A binder for this site has two kinds of chemistry to satisfy. The target, an ABC transporter domain-containing protein from Actinomycetota, presents a cluster of phenylalanines and leucines beside serines and charged residues, so nonpolar surface must be covered without leaving the neighbouring polar groups buried and unpaired. All structures and binding effects described here are computed predictions rather than measurements.

The target sequence is: MTPLIRLTGVRKTLKGQEEPRTILDGVHLTVHSGDSIAILGRSGSGKSTLLSVIGLFDRPDSGEYLLGERDITRVPERKAAALRSAEFGFVFQRFFLLKHLSAAQNVAMALVNGQGWLPRRKRRAQVLAALDRVGIAHLAKHKPPRLSGGEQQRVAIARALVREPRILLADEPTGALDTETGNLVVEVLRSTTDQGCGLVLVTHDRDHAAKMGRVLTLSDGLLHPTAGRVVV

The starting binder, a nanobody numbered sequentially along its chain, is: EVQLVESGGGLVQPGGSLTLSCAASGSIFGPYYNAWYRQAPGKKRELVAGIGFDGITEYMDSVKGRFTISRDNAKNSVYLQMNSLRAEDTAVYYCAAIHLFGSDDEYWGQGTLVTVSS

Folding the sequences together gives this model.
Amino acid sequence: MTPLIRLTGVRKTLKGQEEPRTILDGVHLTVHSGDSIAILGRSGSGKSTLLSVIGLFDRPDSGEYLLGERDITRVPERKAAALRSAEFGFVFQRFFLLKHLSAAQNVAMALVNGQGWLPRRKRRAQVLAALDRVGIAHLAKHKPPRLSGGEQQRVAIARALVREPRILLADEPTGALDTETGNLVVEVLRSTTDQGCGLVLVTHDRDHAAKMGRVLTLSDGLLHPTAGRVVV
Amino acid sequence: EVQLVESGGGLVQPGGSLTLSCAASGSIFGPYYNAWYRQAPGKKRELVAGIGFDGITEYMDSVKGRFTISRDNAKNSVYLQMNSLRAEDTAVYYCAAIHLFGSDDEYWGQGTLVTVSS
Repeated sequence: MTPLIRLTGVRKTLKGQEEPRTILDGVHLTVHSGDSIAILGRSGSGKSTLLSVIGLFDRPDSGEYLLGERDITRVPERKAAALRSAEFGFVFQRFFLLKHLSAAQNVAMALVNGQGWLPRRKRRAQVLAALDRVGIAHLAKHKPPRLSGGEQQRVAIARALVREPRILLADEPTGALDTETGNLVVEVLRSTTDQGCGLVLVTHDRDHAAKMGRVLTLSDGLLHPTAGRVVV
Repeated sequence: EVQLVESGGGLVQPGGSLTLSCAASGSIFGPYYNAWYRQAPGKKRELVAGIGFDGITEYMDSVKGRFTISRDNAKNSVYLQMNSLRAEDTAVYYCAAIHLFGSDDEYWGQGTLVTVSS
């Protein structure tokens, strides 16, 4: 089966005022339809760099990145932006919701860019369906300052899902949430894979990582199976 | 590491215009949320305008329609066009770049003073 994405031997070195630092030193990662993958790592291990490469915000210095059968390693920025909009959904720890827009309007903004103009009726139906999928449709008219952190993250997940991406990237999605709320958000994220979306969850929370189908550790610029979590 | 430097502040009469610029020492557009904040004397810092990685903009209510945020990837710069300035717009304006991944990667400029006085 062709994976949704495949990274092979991906390297990334960051230039600083000190000597150059190799952050990714030959990363291999394959994500299939319906996969849920947790990536653990200490602060400074390169998780943000890895997410930036996967999300097409940065290019690898060497190695290969395939989307399906298509080599996207060095696509120009215009094409990278189109792929980000069409193929990826993003969930951030800081939500990045537009504070003056309602929950529904925040989700709708994901539909404005990219694939041309959808009819207003279809766009509204997609937005409401996405909010319903994350259990927040009843707060569709509320603005982020009126929402709890868990409610805001559910809006962010709905925003990430509304274009039906192939890949969902989540970066510490529970880092600003209490334990109980965080557990509910992880359940919502995990459920997105039921219809074939691939989930990549970056976290330091081992309990949340353990809920994923695979758990990997980013260490020394390499991505390893996490000790004691052998793939069966 | 990214350094941000604001410029373009100054003294202007009510109804006037200014353009603020924020020059970055490195790229701040890919995995960053870019924003302008302001802090008036005796008040808390507040978000004025923001622009996301997808180009979507937001504005605080009191500046909507008067201010425009934009960016120029080639110059590693973020701009705030301020029109129809009012006395209440007087503040120190700060440029910020907030990394989308990771909670602690924020870069802030030193600020540029805008004074709107009749």

At the outset, binder Pro31, Tyr33, Phe53, Leu100 and Phe101 together cover target Phe57, Phe90, Phe92 and Phe96, while binder Glu106 forms a salt bridge with target Arg94. Each variant is made from, and compared with, the best design so far, called the parent sequence.

The first variant has alanine in place of Phe29 in CDR1 and glycine in place of Ser103 in CDR3. Phe29 has no stable contact, and Ser103 only grazes target Gln93 and Arg94. Predicted binding is stronger, and both mutations are kept. The new residues make no additional contacts, so the interface does not explain the gain.

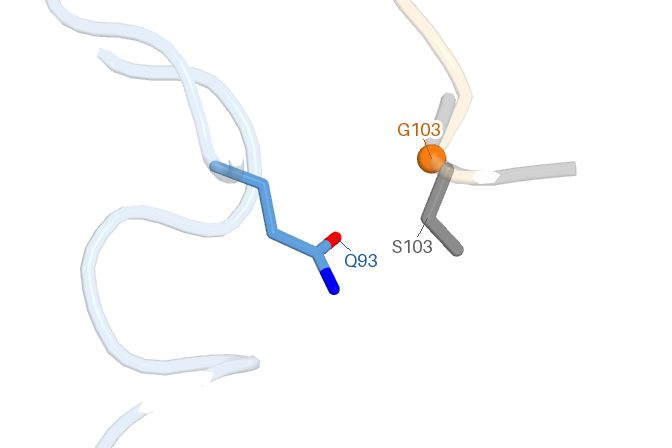
Glycine in place of Ser103 beside target Gln93, with the old side chain gray, the new residue orange and the target blue. In every panel, a dashed line is a polar contact in that particular model; only those that persist from model to model count as bonds in the text.

Next come leucine in place of Gly52 in CDR2 and glycine in place of Phe101 in CDR3. Gly52 lightly touches target Leu98, whereas Phe101 lies against target Ser48, Leu51, Ser52, Phe57, Phe92 and Asp171. Predicted affinity rises, making this the parent sequence. Leu52 meets target Phe96, Gly101 makes little contact, and the binder shifts. It loses contacts with target Lys99 and His100, but Ala29 reaches target Asp58, Pro31 reaches target Phe92, and framework Asn73 hydrogen-bonds to target Glu77. The new seating may outweigh the loss of a well-packed ring.

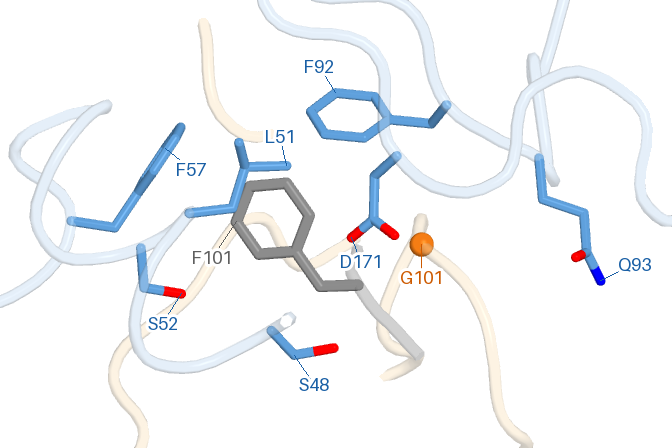
Glycine in place of Phe101, with target Ser48, Leu51, Phe57, Phe92 and Asp171.

The third variant carries threonine in place of Ile28, phenylalanine in place of Tyr32 and methionine in place of Leu100. The two CDR1 residues lack steady contacts; Leu100, in CDR3, rests on target Phe92 and Phe96 and makes backbone hydrogen bonds with target Gln93 and Arg94. Predicted binding is essentially unchanged, and the parent sequence stays. Methionine keeps both rings and the Arg94 bond, while positions 28 and 32 remain unengaged, consistent with one nonpolar chain standing in for another.

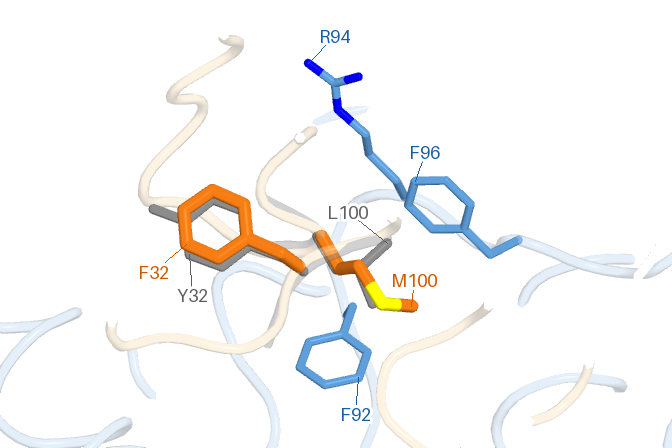
Methionine in place of Leu100 and phenylalanine in place of Tyr32, with target Phe92, Arg94 and Phe96.

Phenylalanine in place of Ala29 is then paired with leucine in place of Gly101. Ala29 sits against target Asp58, and Gly101 skims target Phe92, Gln93 and Asp171. Predicted affinity falls sharply. Leu101 contacts target Leu51, Ser52, Phe92 and Asp171, but the binder moves: Phe29 meets target Glu77, Asn73 loses it, and Pro31 leaves target Phe92. The added bulk probably disrupts the parent's seating.

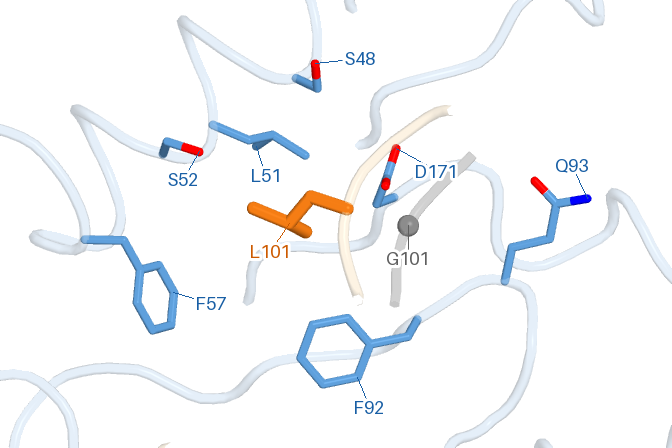
Leucine in place of Gly101, with target Leu51, Ser52, Phe92 and Asp171.

Another variant has aspartate in place of both Tyr33 (CDR1) and Glu58 (CDR2), plus valine in place of Leu100. Tyr33 and Leu100 share target Phe96, and Glu58 touches target Leu98. Predicted binding is much weaker. Asp58 retains its contact, but Asp33 scarcely reaches Phe96 and Val100 packs only against target Phe92. Uncovering an aromatic ring and setting a charge beside it is a plausible cost.

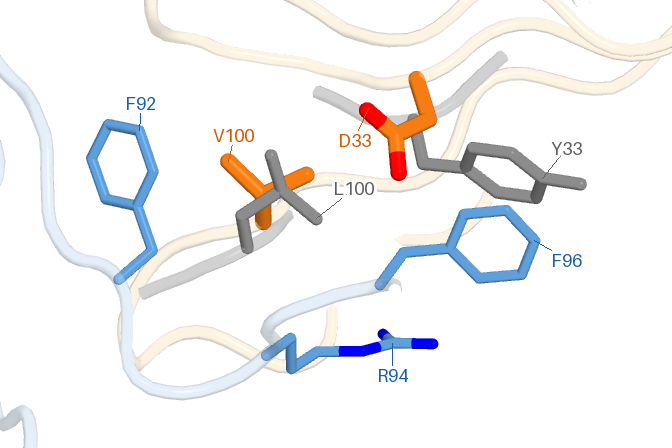
Valine in place of Leu100 and aspartate in place of Tyr33, with target Phe92, Arg94 and Phe96.

The sixth variant combines tyrosine in place of Ile56, phenylalanine in place of Leu100 and asparagine in place of Gly102. Ile56 (CDR2) contacts target Met109, Leu100 spans target Phe92 and Phe96, and the Gly102 backbone (CDR3) hydrogen-bonds to target Asp171. There is a large fall in predicted affinity. Both new rings keep their predecessors' packing partners, while Asn102 bonds to target Glu172 instead. The exchanged bond or the bulkier rings could be responsible.

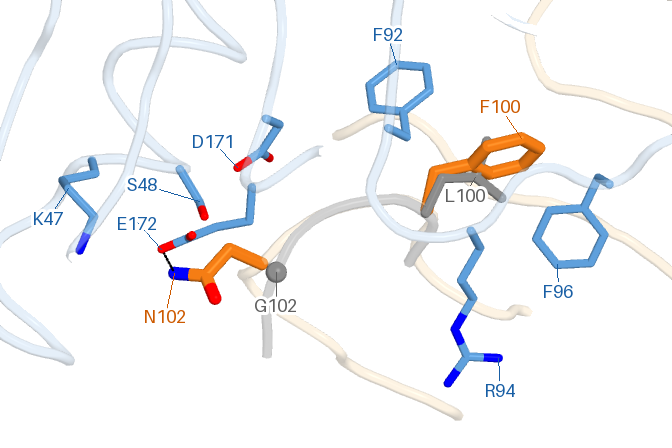
Phenylalanine in place of Leu100 and asparagine in place of Gly102, with target Phe92, Phe96, Asp171 and Glu172.

Within CDR3, leucine in place of Gly102 accompanies tryptophan in place of Asp104. Gly102 bonds to target Asp171, and Asp104 forms a salt bridge with target Arg94. Predicted binding is far weaker. Leu102 preserves the backbone bond and adds packing against target Lys47, Asp171 and Glu172, but Trp104 hardly touches Arg94. Nonpolar bulk among charged residues is probably a poor exchange for an ion pair.

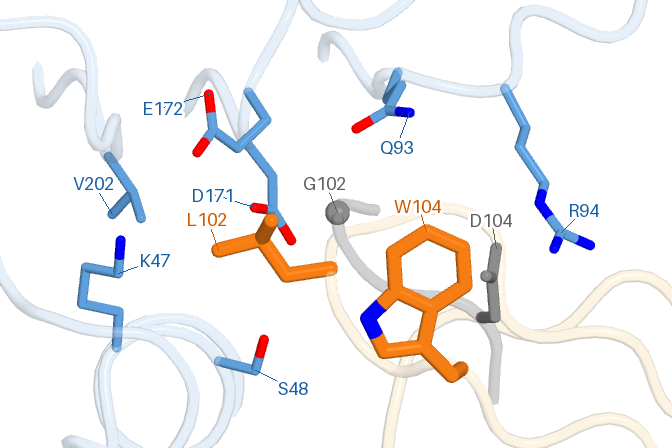
Leucine in place of Gly102 and tryptophan in place of Asp104, with target Lys47, Arg94, Asp171 and Glu172.

In CDR1, phenylalanine in place of Gly30 comes with glycine in place of Pro31. Gly30 brushes target Ser52 and Phe57, and Pro31 lies on target Phe57 and Phe92. Predicted affinity falls steeply. Phe30 reaches target Leu51, Ser52, Phe57, Phe90 and Phe92, yet Gly31 retains little contact and Ala29 leaves target Asp58. Losing proline's packing and rigidity may cost more than the new ring supplies.

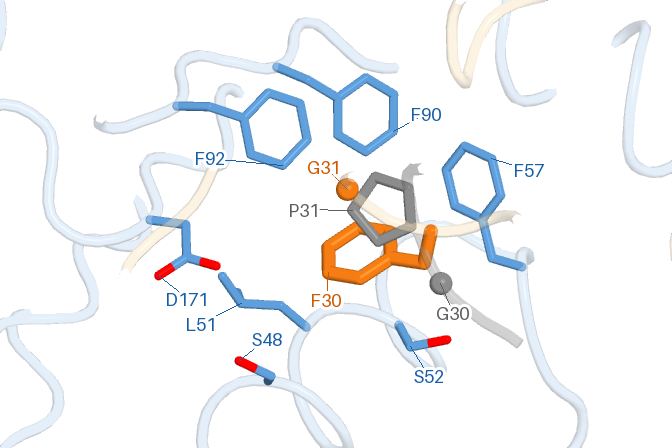
Phenylalanine in place of Gly30 and glycine in place of Pro31, with target Leu51, Phe57, Phe90 and Phe92.

The ninth variant has tryptophan in place of Ile56, aspartate in place of His99 and methionine in place of Leu100. Ile56 touches target Met109, His99 (CDR3) grazes target Ser48, Arg94 and Asp171, and Leu100 covers target Phe92 and Phe96. Here predicted binding is much weaker. Trp56 contacts target Leu98 and Met109, Met100 keeps both rings, and Asp99 remains peripheral. These contacts offer no clear cause, although an acid near target Asp171 or excess bulk at 56 might contribute.

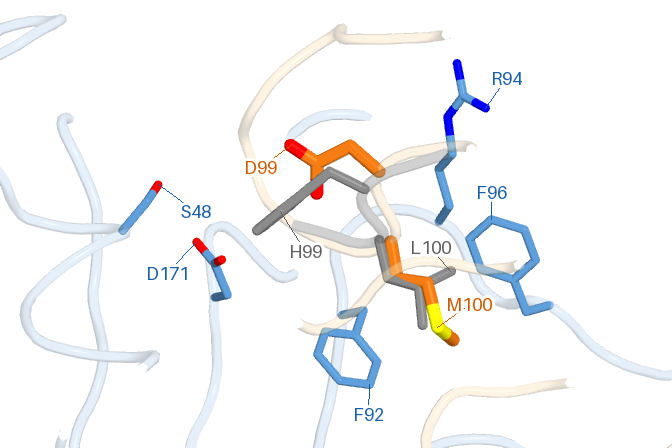
Methionine in place of Leu100 and aspartate in place of His99, with target Phe92, Arg94, Phe96 and Asp171.

Valine in place of Glu58 is next joined by asparagine in place of Gly101. Glu58 rests against target Leu98, and Gly101 has only glancing contacts. Predicted affinity falls a long way. Val58 still meets Leu98 and Asn101 hydrogen-bonds to target Ser48, but Gly102 loses its bond to target Asp171. A side chain at 101 may disturb the adjoining backbone.

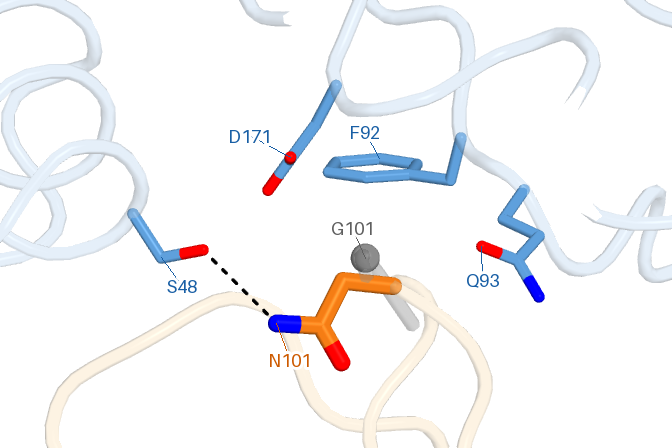
Asparagine in place of Gly101, with target Ser48, Phe92, Gln93 and Asp171.

The eleventh variant introduces phenylalanine in place of Pro31, tyrosine in place of Ile98 and tryptophan in place of Gly103. Pro31 contacts target Phe57 and Phe92; in CDR3, Ile98 lies along target Arg94 and Gly103 has no regular partner. Predicted binding is far weaker. The complex cannot be modelled reliably, so crowding by three large rings is only a conjecture.

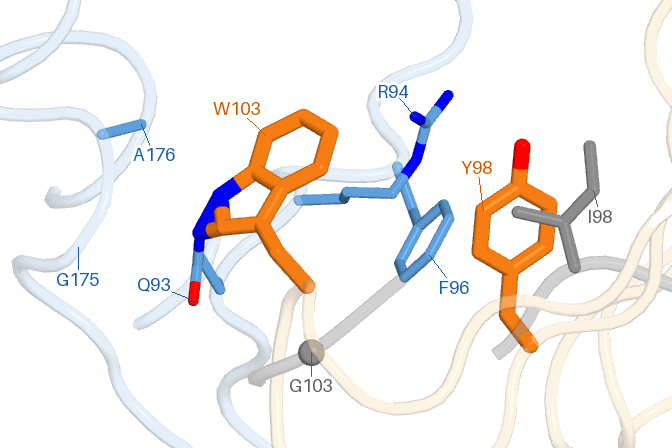
Tryptophan in place of Gly103 and tyrosine in place of Ile98, with target Gln93, Arg94 and Phe96.

Three starting residues return with phenylalanine in place of Ala29, glycine in place of Leu52 and phenylalanine in place of Gly101. Ala29 and Leu52 contact target Asp58 and Phe96, respectively, while Gly101 touches little. Predicted affinity falls. Phe101 again packs extensively, but position 52 disengages, and the shifted binder loses the contacts of Pro31 with target Phe92 and Asn73 with target Glu77. Overall seating appears to matter more than one residue's many contacts.

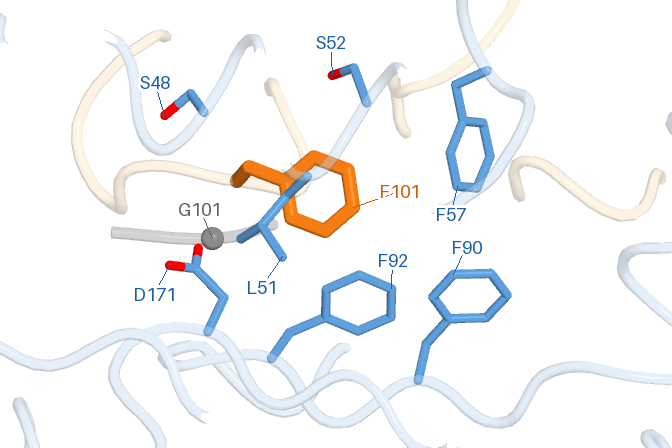
Phenylalanine in place of Gly101, with target Leu51, Phe57, Phe90 and Phe92.

Serine in place of Thr57, in CDR2, is combined with arginine in place of Gly101. Thr57 just reaches target Leu98, and Gly101 skims target Phe92, Gln93 and Asp171. The result is weaker predicted binding. Ser57 stays marginal, and Arg101 lies against target Ser48 and Asp171 without forming a salt bridge. Backbone bonds from Leu100 to target Gln93 and from Gly102 to target Asp171 disappear, again suggesting a distorted loop.

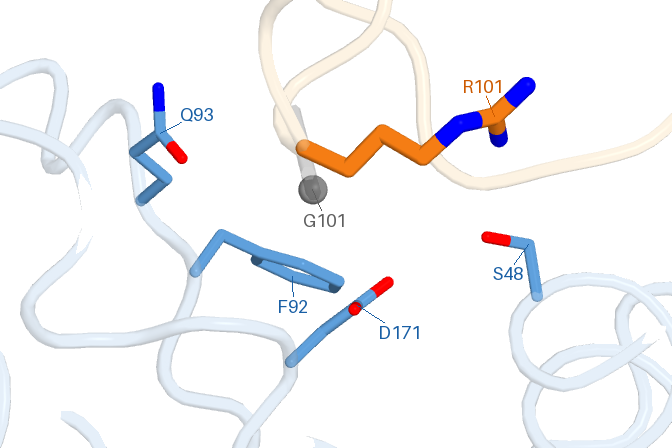
Arginine in place of Gly101, with target Ser48, Phe92, Gln93 and Asp171.

The fourteenth variant has aspartate in place of Pro31 and lysine in place of Leu100, two residues that together cover target Phe57, Phe92 and Phe96. Predicted affinity falls greatly. No dependable binding geometry emerges, but charged groups would be expected to shed their water reluctantly against this nonpolar patch.

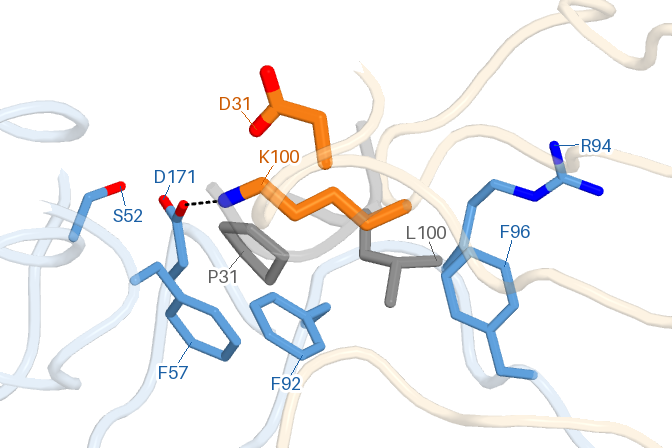
Lysine in place of Leu100 and aspartate in place of Pro31, with target Phe57, Phe92 and Phe96.

Another combination is threonine in place of Ile28, isoleucine in place of Gly30 and methionine in place of Leu100. Ile28 is unengaged, Gly30 brushes target Ser52 and Phe57, and Leu100 sits on target Phe92 and Phe96. Predicted binding is stronger, and all three mutations enter the parent sequence. The binder resettles, with Thr28 hydrogen-bonding to target Lys12 and Asp58, and Ile30 making both packing and a backbone bond with target Phe57. Met100 now lies among target Leu51, Ser52, Phe57, Phe90 and Phe92, its backbone bonded to target Ser48. Tyr32 takes over from Pro31 on the aromatic cluster, and the bond to target Asp171 passes from Gly102 to Gly101. Because Thr28 and Met100 bring no gain in the third variant, the benefit probably depends on Ile30, on retaining Tyr32, or on both.

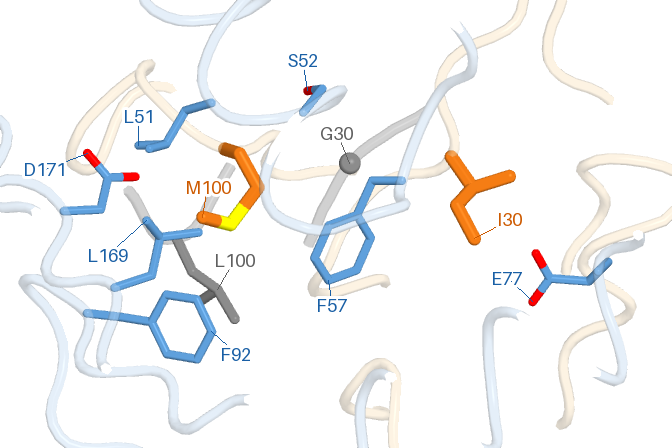
Methionine in place of Leu100 and isoleucine in place of Gly30, with target Leu51, Ser52, Phe57 and Phe92 and the old binder laid onto the new pose.

This parent sequence then receives methionine in place of Gly101 and leucine in place of Gly102. The Gly101 backbone bonds to target Asp171, which Gly102 only grazes. Predicted binding becomes much weaker. Met101 keeps the bond and touches target Ser48, and Leu102 meets target Lys47 and Glu172, but Asp104 loses its salt bridge with target Arg94. The glycines may permit a loop shape that larger residues cannot hold.

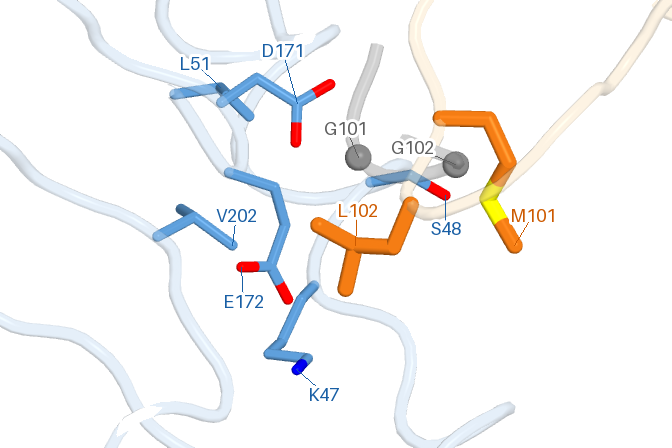
Methionine in place of Gly101 and leucine in place of Gly102, with target Lys47, Ser48, Asp171 and Glu172.

Threonine in place of His99 is paired with glutamine in place of Gly101. His99 lightly touches target Ser48 and Asp171, and Gly101 bonds to the latter. Predicted affinity falls. Thr99 has no lasting contact, while Gln101 retains the bond and packs against Ser48. Met100 loses its bond to target Ser48 and Asp104 its salt bridge with target Arg94, suggesting that the disturbance spreads along CDR3.

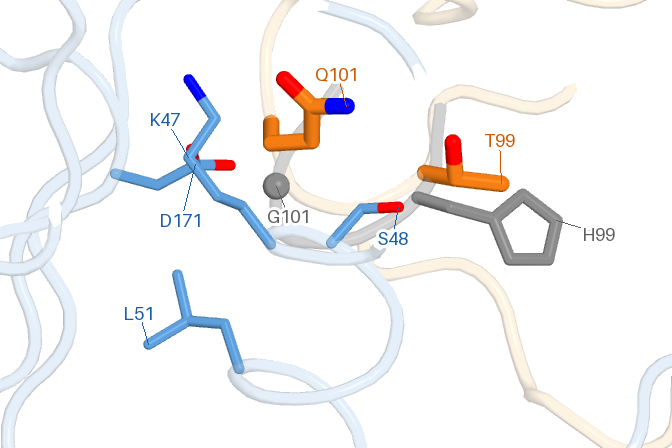
Glutamine in place of Gly101 and threonine in place of His99, with target Lys47, Ser48, Leu51 and Asp171.

The best design overall is the fifteenth variant, which carries Thr28, Ala29, Ile30, Leu52, Met100, Gly101 and Gly103. Its interface is confidently modelled, and its predicted binding is far stronger than that of the starting nanobody.

Its sequence is: EVQLVESGGGLVQPGGSLTLSCAASGSTAIPYYNAWYRQAPGKKRELVAGILFDGITEYMDSVKGRFTISRDNAKNSVYLQMNSLRAEDTAVYYCAAIHMGGGDDEYWGQGTLVTVSS

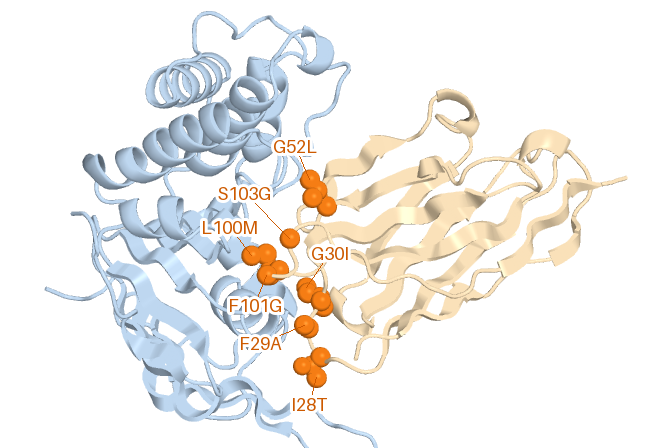
The whole final complex, with the target pale blue, the binder pale orange and side chains that differ from the start as orange spheres.

Since every variant combines mutations, preferences at single positions remain inferences. The predictions favor a largely nonpolar cover for target Phe57, Phe90, Phe92 and Phe96, supplied by aliphatic Ile30 and Leu52, aromatic Tyr32, Tyr33 and Phe53, and flexible Met100, with Ile56 extending to target Leu98 and Met109. Around this core they favor matched polar groups: Thr28 for target Lys12 and Asp58, Asn73 for target Glu77, and acidic Asp104 and Glu106 for target Arg94, against which Ile98 also packs. They also favor a small residue at binder position 29 and glycines at 101 to 103, where the CDR3 backbone approaches target Asp171. The changes to avoid, by these predictions, are charges facing the aromatic cluster, large rings at 56, loss of the acid at 104, and side chains at 101 or 102, even when they add contacts.